The target was an RlpA-like double-psi beta-barrel domain-containing protein from Suillineae, or possibly one domain of it: MYSLTTAFITLCAILPTTLATPTQPNGTVTTALERRITYTGEGTWYDNAITAGACGYQDSTSEATVAISTSLYGSGGYCDRYIQVTNTNTGQSATGLTRDECPFCDTYDLDMSPGLFEQLGTLSDGEIPISWQFI

The starting design was an 80-residue minibinder: QYYEYYNKYSHSIKIRIDRKMRENGIDPDSPEAQKLLEKIFEALAKDPNAKYFEVGGKIFSIADLDRESFIEALKLVKEQ

Modelled complex:
């Protein structure tokens, strides 16, 4: 966890560490560490275009946008962030842009615009298992 | 107002709450389950960022409903 050079020595059995600790909002370093963390959850879709999202944008349903949980949204620090989302049933992936808050989502769940969700499945799927990471 | 927020979220909230009910052995198609979902939508109609809803004077977390909370909330909605 400390020395970068020491960590590579035990490569053959190293699992991804529970390195969810040093998440200080520090530009480059925090962003790089953030990109290495993969989250898992459930993805749904909603009609994002009916009202402006919590980030203040009026996005269309065809734009690939996402609402994140209140616990991640916080005070808006995660607005305008790109994520890569994967449907873990199919392996399909797509890029989304964080633009809204989902107060009924579990921490790592996503509520997606139809345009994003349709890149990962069909709207009739309703809910899909996902993994995702900041990029 | 209410219909606007209902149309925005109705699919995603219903799917997630139905899933949570099934995971806890609760029939989401029962009349009590339908009334409970209506209480959640009433809270969201007042505040689209609501995290809590009220039934019978008791407050419940929308995101953190567990088996005991569901059973209690369903019991309270049954008593209208």
């Amino acid at each position: 966890m400390y020395s970068l050079t020491t960590a590579f020595i035990t490569l053959c059995a190293i699992l991804p560490t529970t390195l969810a600790t040093p998440t200080q909002p520090n530009g480059t370093v925090t962003t790089a560490l953030e990109r290495r963390i993969t989250y898992t959850g459930e993805g749904t879709w909603y009609d994002n275009a009916i009202t402006a999202g919590a980030c203040g944008y009026q996005d269309s349903t065809s734009e690939a946008t996402v609402a994140i949980s209140t616990s991640l949204y916080g005070s808006g620090g995660y607005c305008d962030r790109y994520i890569q989302v994967t449907n873990t049933n199919t392996g399909q992936s797509a890029t989304g842009l964080t633009r809204d808050e989902c107060p009924f989502c579990d921490t790592y769940d996503l509520d997606m615009s139809p345009g994003l969700f349709e890149q990962l499945g069909t709207l009739s799927d309703g809910e899909i298992p996902i993994s995702w990471q900041f990029i | 107002q209410y219909y606007e927020y209902y149309n925005k979220y109705s699919h995603s909230i219903k799917i997630r709450i139905d899933r949570k009910m099934r995971e806890n052995g609760i029939d989401p198609d029962s009349p009590e389950a339908q009334k409970l979902l209506e209480k959640i939508f009433e809270a969201l109609a007042k505040d689209p960022n609501a995290k809590y809803f009220e039934v019978g004077g008791k407050i419940f977390s929308i995101a953190d409903l567990d088996r005991e909370s569901f059973i209690e909330a369903l019991k309270l909605v049954k008593e209208q």

The site combined nonpolar target residues (Trp45, Tyr46, Ile50, Pro103, Phe104) with many acids, including Glu42, Asp106, Asp109 and Glu127. The binder met it mainly through helix 1, helped by loops. All structures here were predicted, and every verdict on binding was computed from them rather than measured.

The predicted effect of R16W/A63L on affinity was negligible. In helix 1, the binder's Arg16 had formed a salt bridge with target Asp109 and hydrogen bonds to Thr44 and the Glu42 and Leu110 backbones. Tryptophan lost these but still lay against target Phe104 and bonded to its backbone, perhaps compensating. Binder loop residue 63 touched Phe104 either way. The starting design was retained.

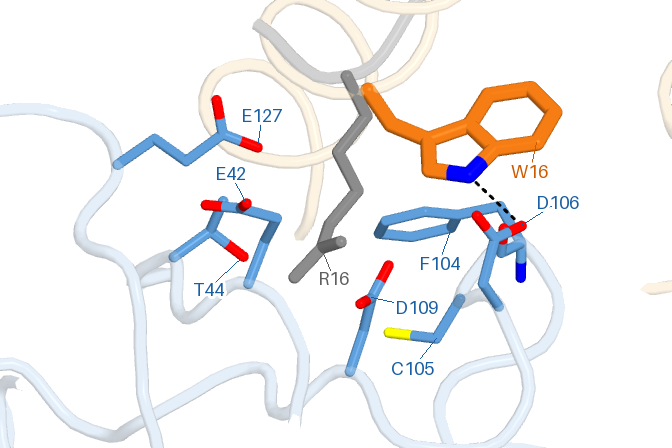
R16W near target Glu42, Thr44, Phe104 and Asp109, with the old side chain gray, the new one orange and target residues blue. Each close-up shows one of several predicted models, with close polar atoms joined by dashes; a bond that most other predictions lack is treated as absent in the text.

For binding to the target, H11E/R19K/K51M was predicted to be harmful. The binder's His11 had hydrogen-bonded to the target's Trp45 backbone, whereas glutamate made no lasting contact. Further along helix 1, Lys19 lost arginine's salt bridge to target Glu127, while loop residue 51 moved from target Thr70 to Glu101 and Pro103. Either helix loss could have contributed.

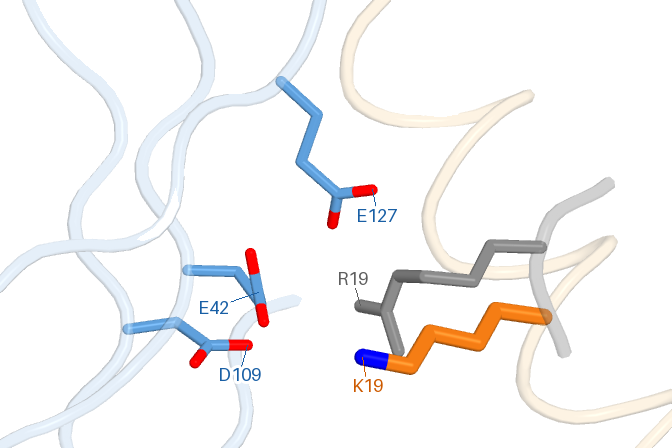
R19K beside target Glu42, Asp109 and Glu127.

H11N/I15V/E72K improved predicted affinity and gave the best design so far. The binder's Asn11 kept the hydrogen bond to the target's Trp45 backbone and added one to that of Gly126, a plausible advantage of its compact amide. Binder Val15 preserved the packing against target Gly126 and Glu127, and residue 72, in helix 3, remained outside the interface. No substitution could be credited alone.

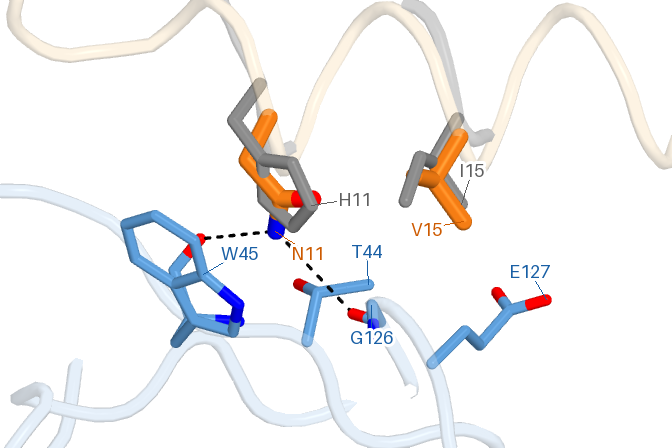
H11N and I15V with target Thr44, Trp45, Gly126 and Glu127.

The computed effect of Y5F/V15I/R16E on affinity was detrimental. The binder's Glu16 gave up arginine's hydrogen bonds and salt bridge and placed negative charge near target Asp106 and Asp109, making repulsion a likely cause. Binder residue 5 still rested on target Thr51, and Ile15 added contact with target Thr44.

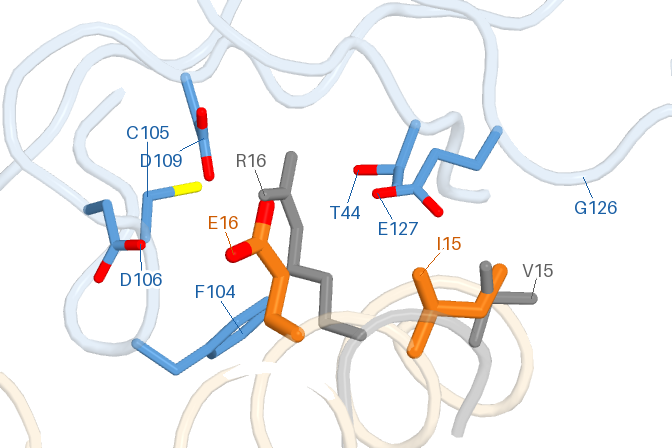
R16E and V15I among target Thr44, Phe104, Asp106, Asp109 and Glu127.

For modelled binding, E4F/N11L/I13F was harmful. The binder's Leu11 still touched target Trp45, but its hydrocarbon side chain could not replace asparagine's hydrogen bonds. Binder loop residue 4 let go of target Ile50, while Phe13, in helix 1, met target Phe104 as isoleucine had. Added hydrophobicity apparently did not repay the losses.

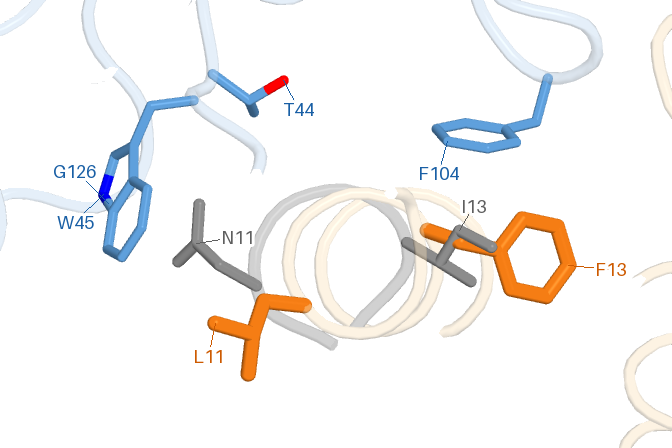
N11L and I13F with target Trp45, Phe104 and Gly126.

V15I/F70Y weakened predicted affinity. The binder's Ile15 touched target Gly126 and Glu127 just as valine had, and residue 70, in helix 3, had no stable target contact in either form. The contacts did not explain this result.

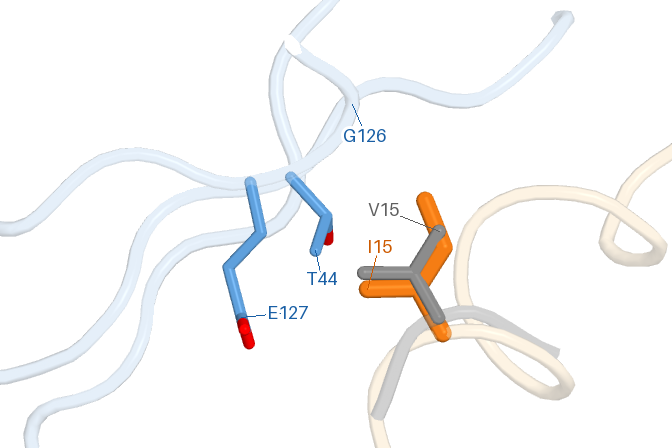
V15I beside target Thr44, Gly126 and Glu127.

The expected effect of E4V/N11W on affinity was detrimental. The binder's Val4 lost the contact with target Ile50, and Trp11 lay against target Trp45 without asparagine's hydrogen bonds. A large ring seemed a poor replacement for an amide facing the target's backbone, although position 4 may have shared the blame.

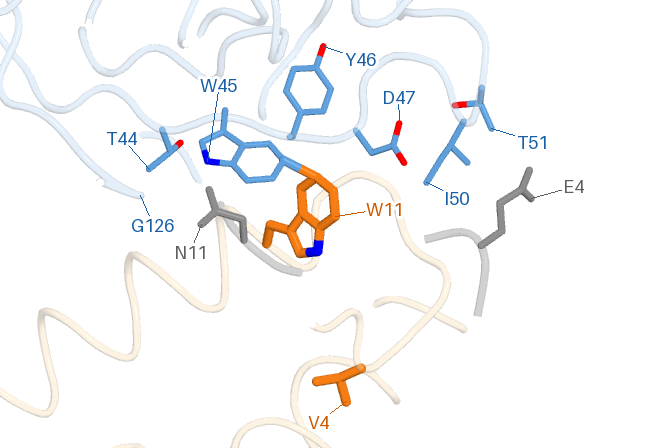
N11W and E4V near target Trp45, Ile50, Thr51 and Gly126.

For predicted binding, Y9I alone was very harmful. In helix 1, the binder's Tyr9 had packed against both Tyr46 and Phe104 of the target, whereas isoleucine only grazed Ile50. Neighbouring binder Lys8 also lost its contact with target Tyr46 and its backbone hydrogen bond with Asp47. The aromatic ring probably helped seat this whole end of the helix.

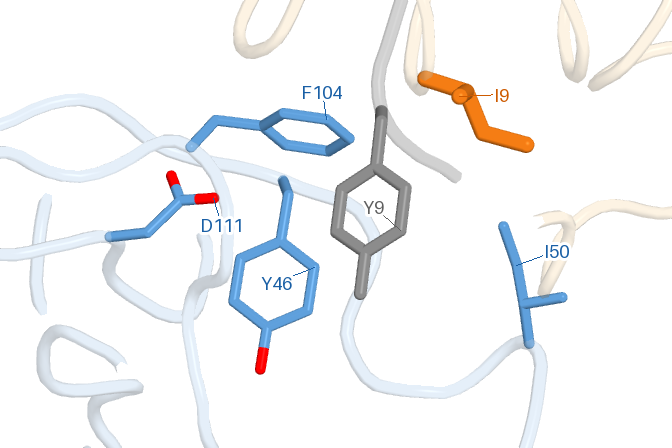
Y9I among target Tyr46, Ile50, Phe104 and Asp111.

E4K improved computed affinity and joined H11N/I15V/E72K in the best design so far. This binder loop residue touched target Ile50 before and after, and no salt bridge appeared. With contacts unchanged, one reasonable inference was that a positive charge suited the acidic target better at longer range.

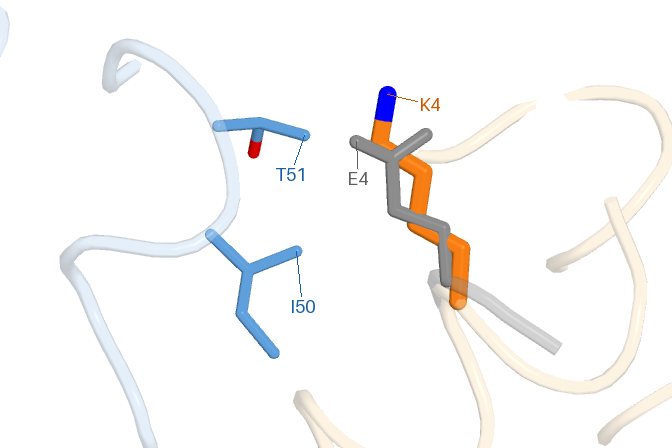
E4K beside target Ile50 and Thr51.

The modelled effect of K20N on affinity was detrimental. The binder's Lys20 had reached from helix 1 to form a salt bridge with target Asp106, which the shorter, neutral asparagine could not do. Binder Arg16 also lost its hydrogen bonds to the target's backbone, so the cost may have extended beyond one charge pair.

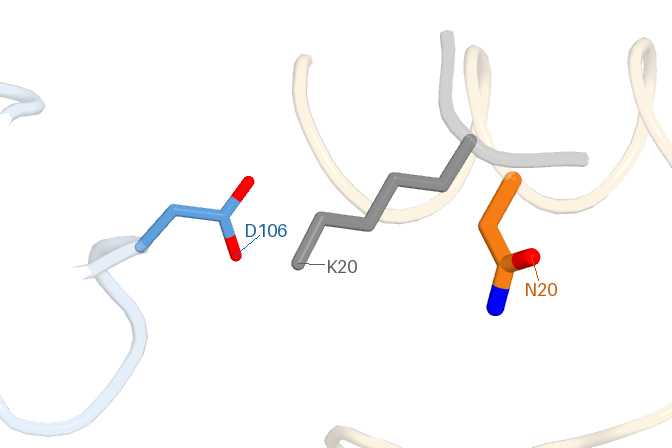
K20N with target Asp106.

For binding to the target, K8L/Y9L/A50Q was predicted to be very harmful, and the binder could no longer be placed reliably. Its Lys8 had packed against target Tyr46 and Ile50 and hydrogen-bonded to Thr51, its Tyr9 had spanned target Tyr46 and Phe104, and its loop residue Ala50 had merely brushed target Pro103. Given Y9I, losing the tyrosine was a likely contributor.

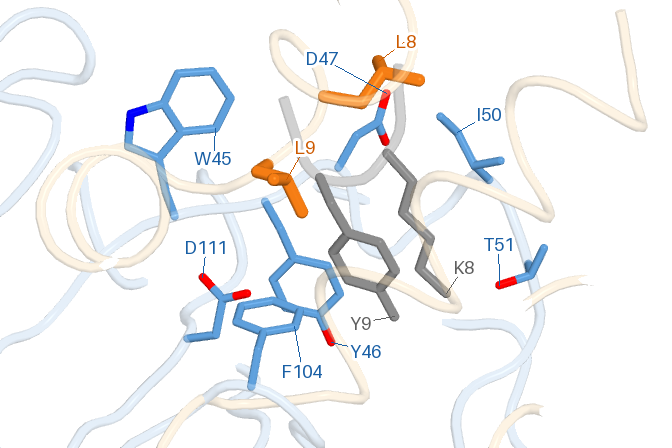
K8L and Y9L, laid onto the earlier design's pose, near target Tyr46, Ile50, Thr51 and Phe104.

K4W/R16T/A63F weakened expected affinity. The binder's Thr16 kept contact with target Phe104 but none of arginine's polar bonds. Binder residue 4 lost its charge and shifted from target Ile50 to Thr51. The binder's Phe63 touched target Phe104 while its Ile62 ceased to, possibly through crowding. These effects could not be separated.

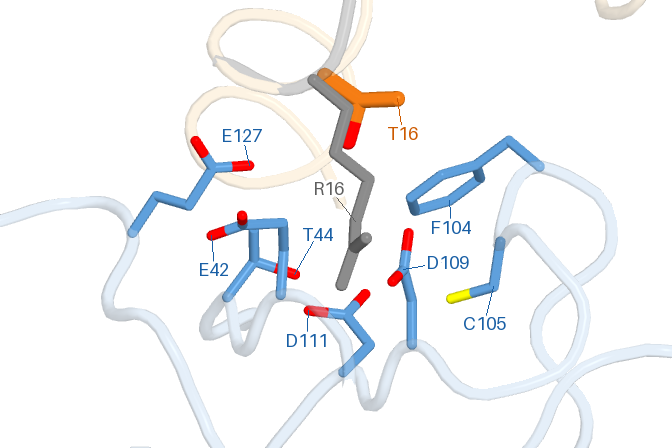
R16T among target Glu42, Thr44, Phe104 and Asp109.

The predicted effect of N11Y/V15E/R19K on affinity was severely detrimental, and no trustworthy bound arrangement emerged. The binder's Asn11 had bonded to the target's backbone, and its Arg19 had paired with target Asp109 and Glu127. Binder Val15 had also rested against Glu127, so a glutamate there might have been repelled.

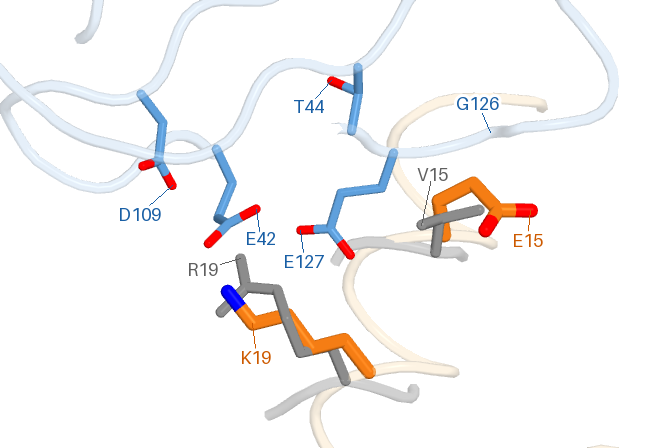
R19K and V15E with target Glu42, Thr44, Asp109 and Glu127.

For computed binding, V15G alone was very harmful. The binder's Val15 had covered target Thr44, Gly126 and Glu127, while glycine scarcely reached Glu127. Removing the side chain probably left a gap, and glycine's flexibility may also have destabilized helix 1.

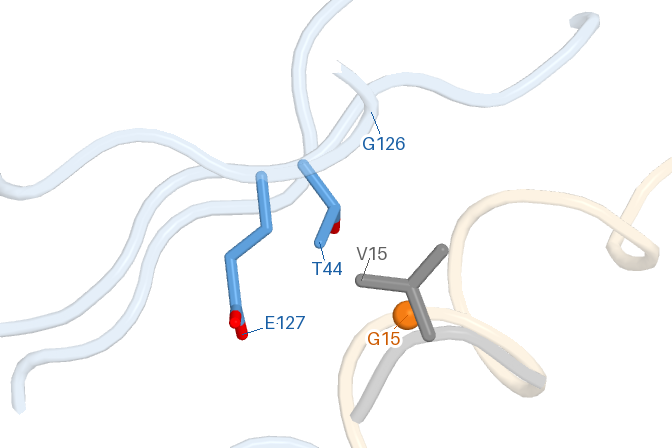
V15G beside target Thr44, Gly126 and Glu127.

Y3E/N11H/L65K weakened predicted affinity. Restoring the binder's His11 kept the hydrogen bond to the target's Trp45 backbone but lost that to Gly126. In the binder's loops, Glu3 made no lasting contact and Lys65 newly touched target Asp106. The result fitted a preference for Asn11 without isolating it.

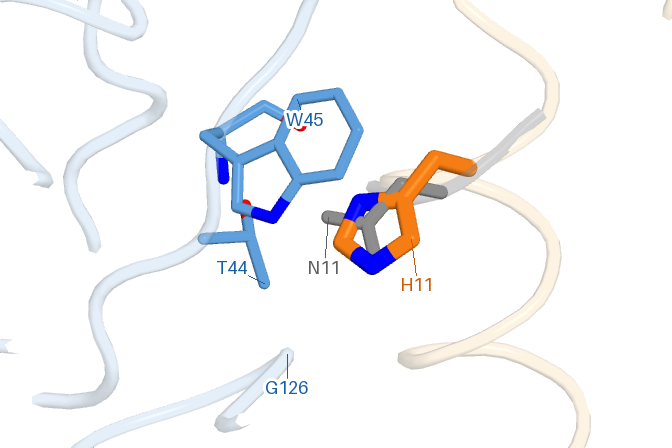
N11H near target Thr44, Trp45 and Gly126.

The predicted effect of I13L/R16S on affinity was beneficial, and both substitutions were kept. The binder's Leu13 and Ser16 lay against target Phe104, as their predecessors had, but arginine's polar bonds were gone. Meanwhile, binder Lys20 gained a hydrogen bond to the target's Phe104 backbone, and Leu44, in binder helix 2, reached target Pro103. The pair perhaps allowed a closer fit to this target loop. Small size at position 16 was no guarantee, since the design containing R16T had fared worse.

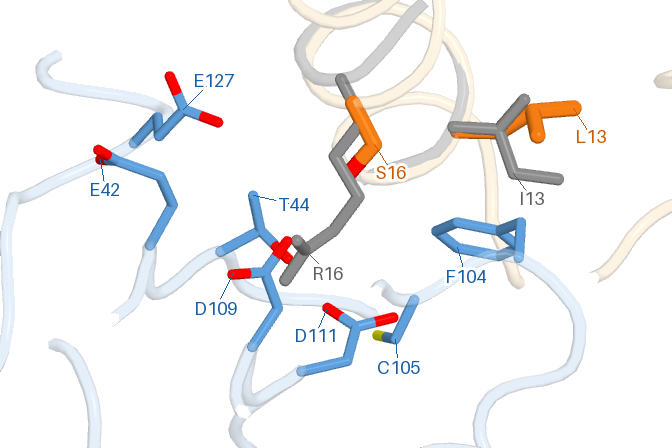
R16S and I13L among target Glu42, Thr44, Phe104 and Asp109.

The best design overall carried E4K/H11N/I13L/I15V/R16S/E72K and was predicted to bind far better than the start, with a confidently modelled interface: QYYKYYNKYSNSLKVSIDRKMRENGIDPDSPEAQKLLEKIFEALAKDPNAKYFEVGGKIFSIADLDRESFIKALKLVKEQ

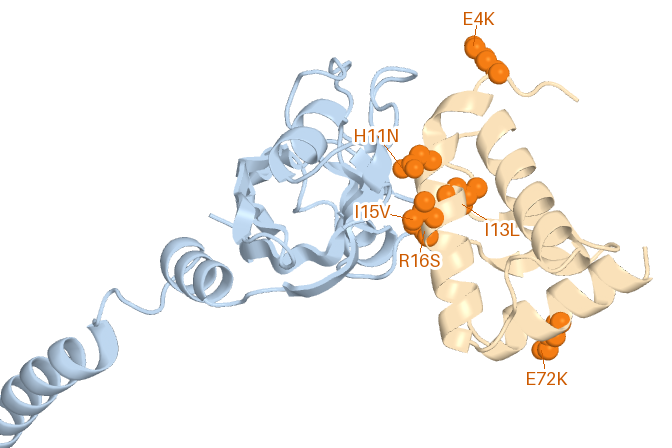
The final complex, with the target pale blue, the binder pale orange and side chains that differ from the start as orange spheres.

The predictions favored a binder whose first helix carried the interface. Single substitutions gave the clearest support: an aromatic Tyr9 against target Tyr46 and Phe104, a compact nonpolar Val15 over target Thr44 and Glu127, a positive Lys20 facing target Asp106, and lysine rather than glutamate at loop position 4. Combined substitutions suggested keeping binder Asn11 for hydrogen bonds to the target's backbone, Lys8 beside target Tyr46 and Thr51, Arg19 among the target's acids, and Leu13 together with Ser16 against target Phe104. Binder Arg16, for all its contacts, was replaceable. The changes to avoid were removing the ring at binder position 9, the side chain at 15 or the charge at 20 and, less certainly, putting bulky residues at 11 or acids at 11, 15 or 16.